# Minibinder variants against ribosome maturation factor RimM

Target, bacterial RimM: MQHSDCFQLGYIAKLHGYKGEVSLFLDVTNPEDYRTLDAFFIDINGQLTPFFVKSFVLKNKGFAAVKLEGVDSENDAKVILRKSCYLPISILPELDDKHFYDHEIIGFKLIDTRFGETGIIEQVIDNSVNPLLLVMNGDKEILIPFIDGLVQKVDRKAKTLHVTSPEGLIEMYMG

Starting binder: SPNMTPSQIAGNLYLESLAIIEENPGRKREVYRKFSEKKDELGREYPGHRDVFEEVLRRLERKLQ

Predicted structure:
């Protein structure tokens, strides 16, 4: 596996304890996408070296407490300290163009087929009855329900969510 | 590579297999079968490390659920 086949996941930020645990900074849009991460490469002197994950605990601000197989002491952890971490490009948890994880779209720009550029997705409100998108446009809060046919396209590269909301809905909040 | 440990070989095979499956989600059974065949080949090449390659196959299996 070459570097050109991978994206940078992040880097080993610091040592955590004395038994080889480390803090991994996830330099990615949505750290929640990697909650089930079980292996990744570490660039050691220009060579992508694979490591299996024994435990992974996501923390705040994109950090994770990680225990790696074969990294069992402080000295082992020092070898990988500050090294960049990589995954194959295709491992990104890409659903199809109409499906996504709730946490994936936080910070995406919402673009409506009729209204156009609407705002930035702040939150997915998961009520037991109907999930809602909270979209911020300045001081305006726009709530868009997840209805059948809402999502037309998830553009992960542009970080845009293309939707067809109910006619007049967005205008009601804007105006 | 002749300089890679059996664990590193297993890790490469695992991550390469996941990458192919994510690129071709409709072919996950085919990739799993090819991984299983490669695991058997590596187990013959490194008979003292068969358990390493078998464990990686179980990891792939869990990931493909």
């Amino acid at each position: 596996m070459q570097h050109s086949d991978c994206f940078q996941l992040g880097y080993i930020a610091k040592l955590h304890g004395y038994k080889g645990e480390v803090s991994l900074f996830l330099d990615v849009t949505n750290p929640e996408d990697y909650r089930t991460l079980d292996a990744f490469f570490i660039d050691i002197n220009g060579q992508l070296t694979p490591f299996f994950v024994k435990s992974f605990v996501l923390k705040n601000k994109g950090f994770a407490a990680v225990k790696l197989e074969g990294v069992d002491s402080e000295n082992d952890a020092k070898v990988i300290l500050r090294k960049s971490c990589y995954l194959p490009i295709s491992i990104l948890p890409e659903l199809d163009d109409k499906h996504f994880y709730d946490h994936e779209i936080i910070g995406f720009k919402l673009i409506d087929t009729r209204f156009g550029e609407t705002g930035i997705i702040e939150q997915v409100i998961d009520n037991s009855v109907n999930p809602l998108l909270l979209v911020m446009n300045g001081d305006k809060e726009i709530l868009i329900p997840f209805i059948d046919g809402l999502v037309q396209k998830v553009d992960r590269k542009a970080k845009t969510l293309h939707v067809t909301s109910p006619e007049g809905l967005i205008e009601m909040y804007m105006g | 590579s002749p300089n890679m440990t059996p664990s590193q070989i297993a890790g490469n095979l695992y991550l390469e297999s996941l990458a192919i499956i994510e690129e071709n989600p409709g072919r996950k059974r085919e990739v799993y079968r090819k991984f299983s065949e490669k695991k058997d080949e590596l187990g013959r090449e490194y008979p003292g490390h068969r358990d390493v390659f078998e464990e990686v196959l179980r990891r792939l299996e869990r990931k493909l659920q």

All structures and binding changes came from a model's assessment of each variant's interface, not from measurement.

## Helix 1 and the target surface around P50 and P88

The first mutant carried L15M in binder helix 1. The starting design had no reliable placement on the target, so L15 had no assignable contacts. Predicted affinity was essentially unchanged, and the start remained the baseline. M15 lay against target A39, F41 and P88, but exchanging one medium-sized hydrophobic side chain for another apparently offered little.

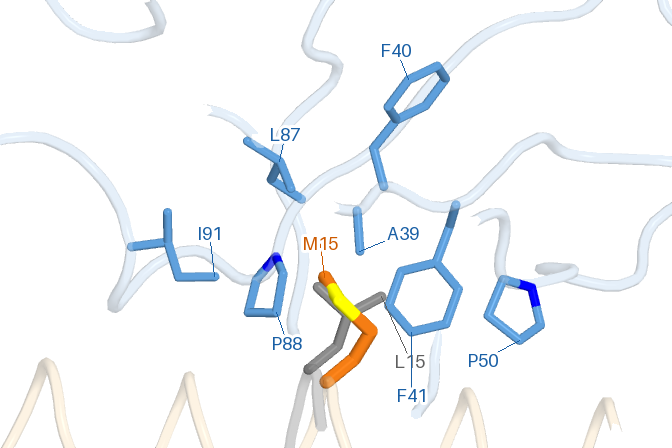
L15M near target A39, F41 and P88, with the old side chain in gray, the new one in orange and target residues in blue. The close-ups each come from a single predicted structure, whose polar contacts are dashed; a bond that most other predictions lack is treated as absent in the text.

The next mutant combined A19I and E23R, at two helix 1 positions whose contacts were likewise undefined. Predicted affinity fell, and neither edit was kept. This mutant could not be placed reliably either, so no contacts explained the loss.

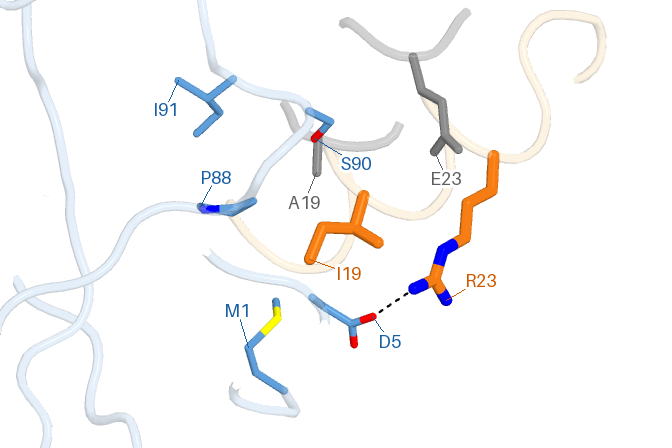
A19I and E23R beside target M1, D5, P88, S90 and I91.

G11A and A19K were then made together in helix 1, again with no known contacts for the old residues. Predicted affinity rose sharply, and this mutant became the baseline. The binder now had a defined position, with A11 against target P50, F51 and F52. K19 touched target M1, D5 and P88, and its backbone formed a hydrogen bond to target S90. Alanine favors a helix more than glycine does, and its methyl group may have filled a small hydrophobic space, but this mutant alone could not separate the two edits.

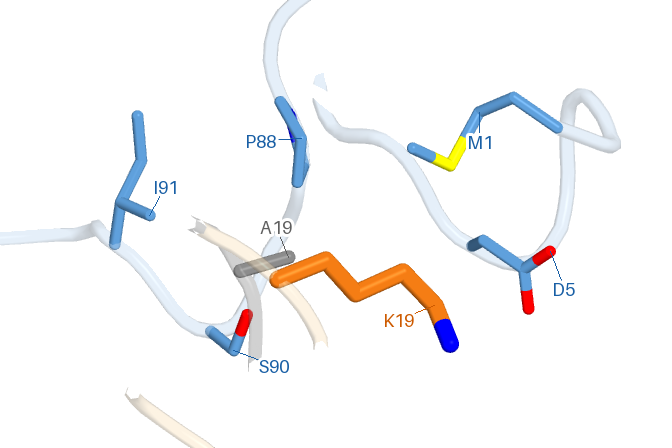
A19K with target M1, D5, P88 and S90.

Q8E changed a helix 1 glutamine that rested on target P50. The edit was computed to be strongly unfavorable and was dropped. E8 touched target T49 instead. The two side chains are similar in size, so the likely costs were the lost proline contact and a negative charge beside a largely nonpolar surface.

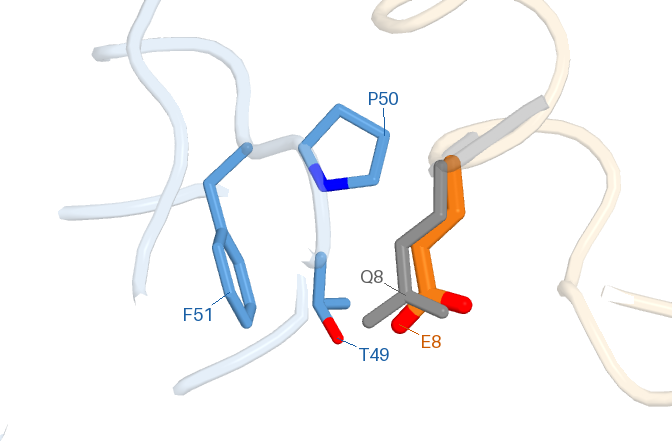
Q8E next to target T49, P50 and F51.

## Helices 1 and 3 near target D38, F52 and E69

A11G was paired with R59L in helix 3. In the baseline, A11 sat against target P50, F51 and F52, while R59 touched F52 and hydrogen-bonded to the backbone of target D38. Predicted affinity decreased steeply, so the baseline stood. The binder no longer had a dependable placement. Losing either the alanine methyl group or the arginine hydrogen bond could have been responsible.

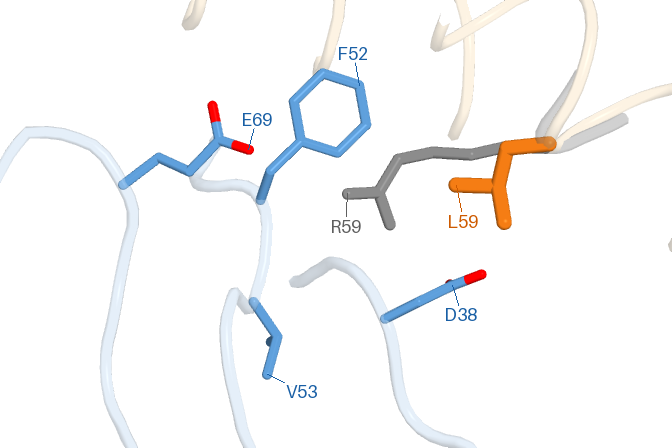
R59L, with the mutant overlaid on the baseline pose, near target D38, F52 and E69.

Another mutant combined S7N and E16M in helix 1. S7 had hydrogen-bonded to target E69, and E16 had touched target M1 and hydrogen-bonded to its backbone. The pair was predicted to diminish binding greatly and was discarded. N7 only grazed target F52 and E69, while M16 still lay against M1. Both hydrogen bonds were gone, which plausibly explained the result, though their separate shares were unknown.

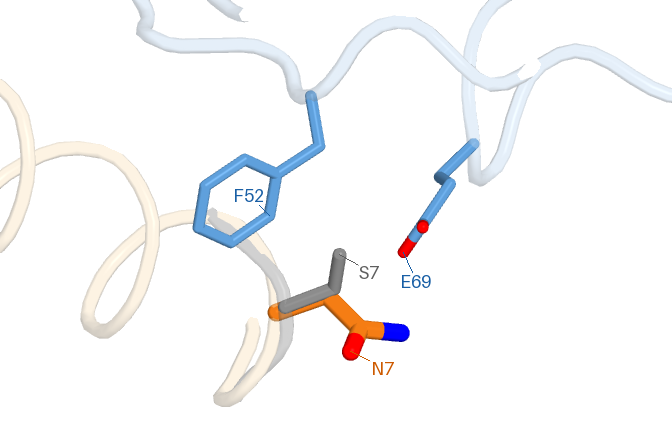
S7N beside target F52 and E69.

A10I enlarged a helix 1 alanine that contacted target F52. It was expected to hurt binding, and A10 stayed. I10 made no consistent target contact, and binder Y14 lost its contact with F52. Elsewhere, binder V52, E55 and R59 gained contacts with target E69, F52 and D38, respectively. The branched side chain may have shifted the helices into a poorer fit.

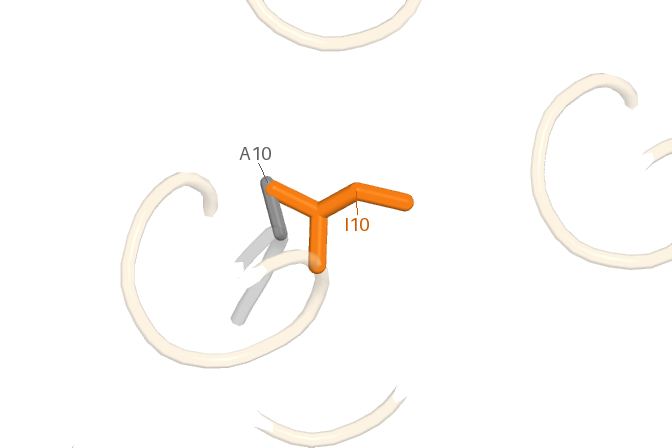
A10I, with the baseline binder overlaid on the mutant's pose and no target residue near enough to show.

K63N replaced a helix 3 lysine that hydrogen-bonded to the backbone of target T36. Predicted affinity fell, so the lysine was retained. N63 had no lasting contact with the target, probably because asparagine was too short to reach that loop.

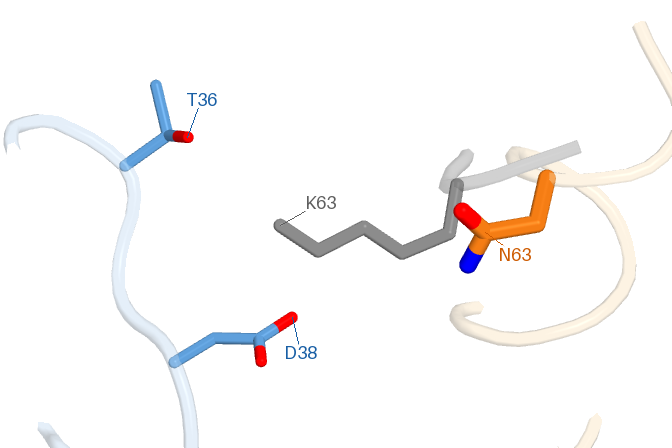
K63N near target T36 and D38.

## The target strand from Q47 to F52

M4W altered the binder's N-terminal loop, where methionine touched target P50. The edit was predicted to boost binding and joined the baseline. W4 covered target T49 as well as P50, suggesting that the broad indole ring buried more of the strand than the slender methionine had.

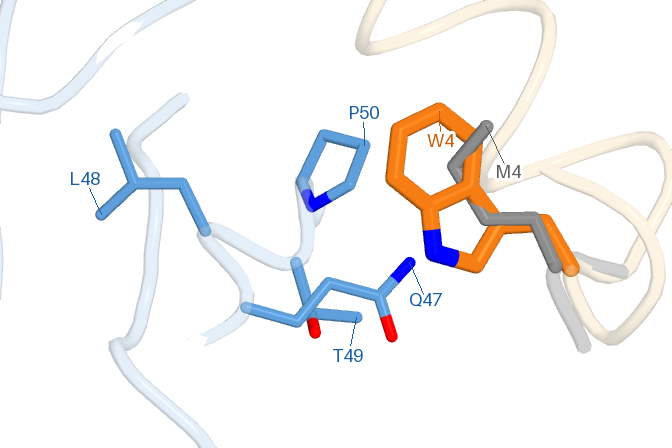
M4W alongside target Q47, L48, T49 and P50.

A11M lengthened the binder side chain facing target P50, F51 and F52. Predicted affinity fell sharply, and the edit was left out. No reliable bound arrangement remained. The helix probably approached the strand too closely here to accommodate methionine.

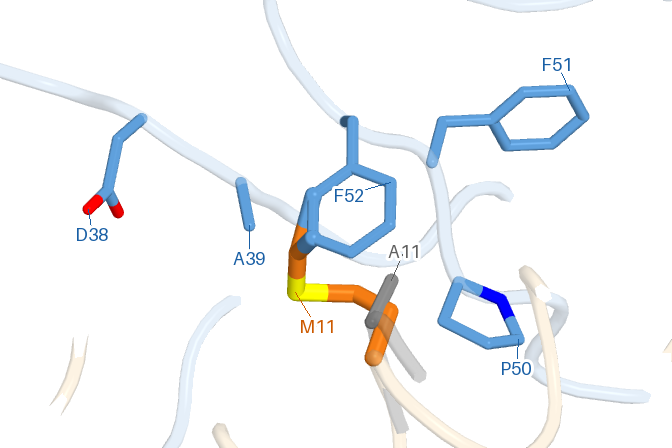
A11M among target D38, A39, P50, F51 and F52.

R59F removed an arginine that, in the current baseline, lay against target F52 and formed a salt bridge with target E69. It was computed to be highly unfavorable, and R59 stayed. F59 still touched F52 but could not pair with the glutamate. Nonpolar contact alone seemed unable to replace the arginine's charged, hydrogen-bonding tip.

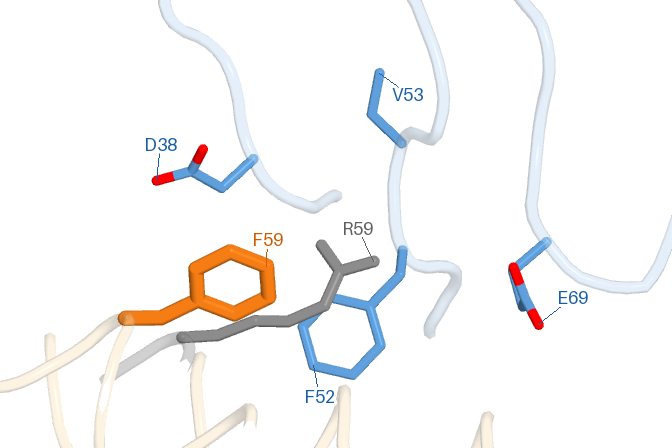
R59F with target D38, F52, V53 and E69.

W4F and I9M came next, changing the tryptophan on target T49 and P50 and a helix 1 isoleucine with no persistent target contact. Predicted affinity held about level, and the baseline was unchanged. F4 touched target Q47, T49 and P50, while M9 found no regular partner. Binder E23 and V56 lost their contacts with target S90 and F52, respectively. A smaller aromatic ring appeared adequate at position 4, although the two edits could have offset each other.

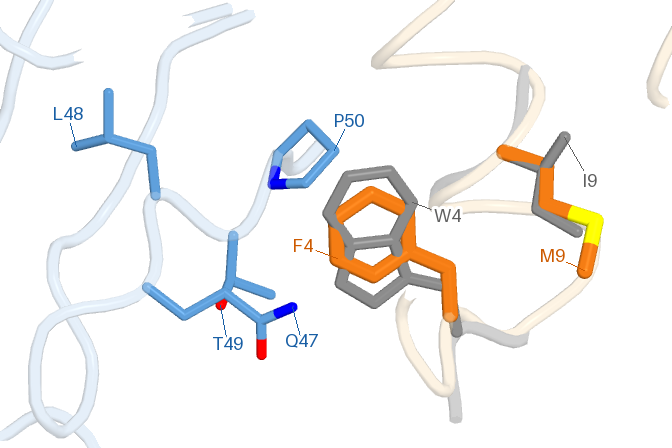
The W4F and I9M mutant near target Q47, L48, T49 and P50.

## Along helix 1, from target F52 to S90

A11M was next combined with Y14K. A11 contacted target P50, F51 and F52, while Y14 lay against target D38, A39 and F52 and hydrogen-bonded to D38. The pair was expected to hurt binding severely and was not carried forward. The binder could not be positioned with confidence. Because A11M alone had already caused a large predicted loss, this mutant said little about lysine at position 14.

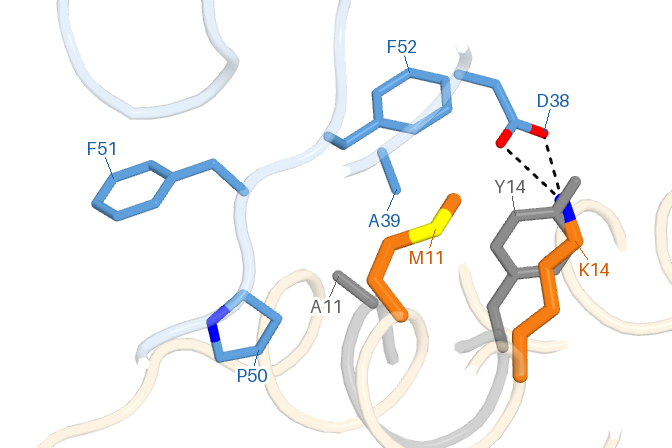
A11M and Y14K beside target D38, A39, P50, F51 and F52.

A11E put an acidic residue in place of the same alanine on target P50, F51 and F52. Predicted affinity decreased greatly, and alanine was kept. The model again found no trustworthy placement. Glutamate probably crowded the site while also forcing a charge against nonpolar residues.

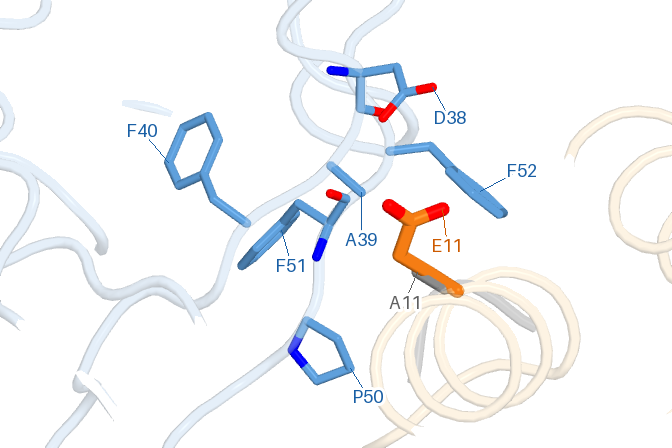
A11E, with the mutant overlaid on the baseline pose, near target A39, P50, F51 and F52.

Q8L and E23Q changed opposite ends of helix 1, where Q8 touched target P50 and E23 touched target S90. Together they were predicted to diminish binding substantially, and both were dropped. L8 contacted target T49 and F51 instead of P50, Q23 only brushed S90, and binder K19 gained a salt bridge with target D5. Both replacements of Q8 had thus lost P50, hinting that glutamine's particular fit mattered, though E23Q may have contributed here.

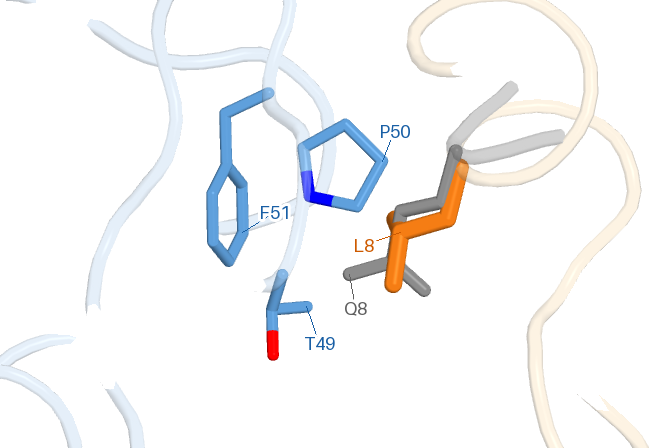
Q8L next to target T49, P50 and F51.

K19A was paired with E22K. K19 had touched target M1, D5 and P88, with a backbone hydrogen bond to target S90, and E22 had rested on target S90 and I91. Predicted affinity increased, and both edits entered the baseline. A19 kept the P88 contact and the hydrogen bond, and K22 touched the same residues as E22. Binder K63 gained a contact with target D38, while binder E23 and V56 lost theirs with target S90 and F52. These contacts did not clearly explain the gain, and neither edit was tested alone. The return to A19 did suggest that G11A had driven the earlier large improvement.

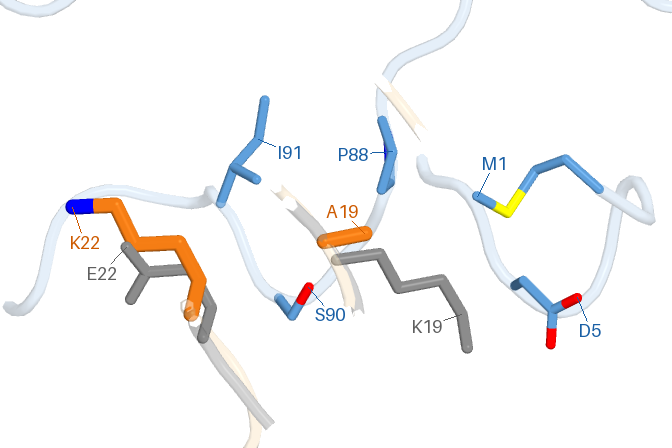
K19A and E22K with target M1, D5, P88, S90 and I91.

## The whole interface

The best design overall carried M4W, G11A and E22K. It had a confidently modelled interface, and its predicted affinity was far above that of the start.

Final binder: SPNWTPSQIAANLYLESLAIIKENPGRKREVYRKFSEKKDELGREYPGHRDVFEEVLRRLERKLQ

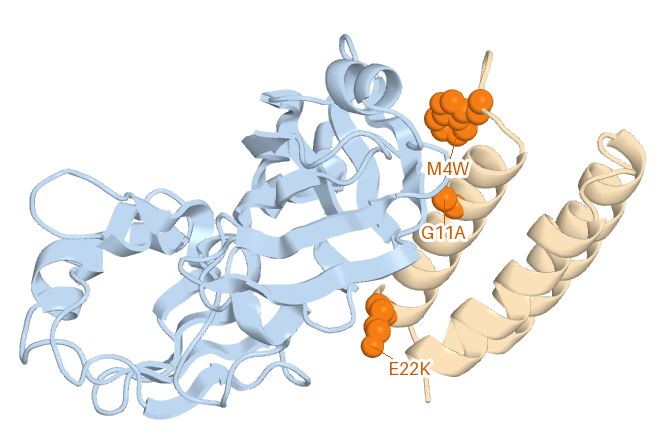
The final complex, with the target in pale blue, the binder in pale orange and side chains that differ from the start as orange spheres.

The predictions favored a binder that held helix 1 close to target P50, F51 and F52. Alanine suited binder position 11, where methionine and glutamate were strongly disfavored and glycine appeared only in much poorer designs. Alanine was also preferred to isoleucine at position 10. Nearby, the model favored an aromatic ring at position 4 and glutamine at position 8. Binder Y14, L15 and L18 extended the contact over target D38 to F41 and I91, although their individual importance was not established.

Around this core, the predictions favored long, basic side chains on helix 3, with R59 reaching target E69 and K63 reaching target T36. Paired edits gave less direct support for the hydrogen-bonding S7 and E16, and for A19 together with K22. The changes to avoid, by these predictions, were extra bulk at positions 10 and 11, acidic residues at 8 and 11, and replacements that removed the surrounding hydrogen bonds or the salt bridge.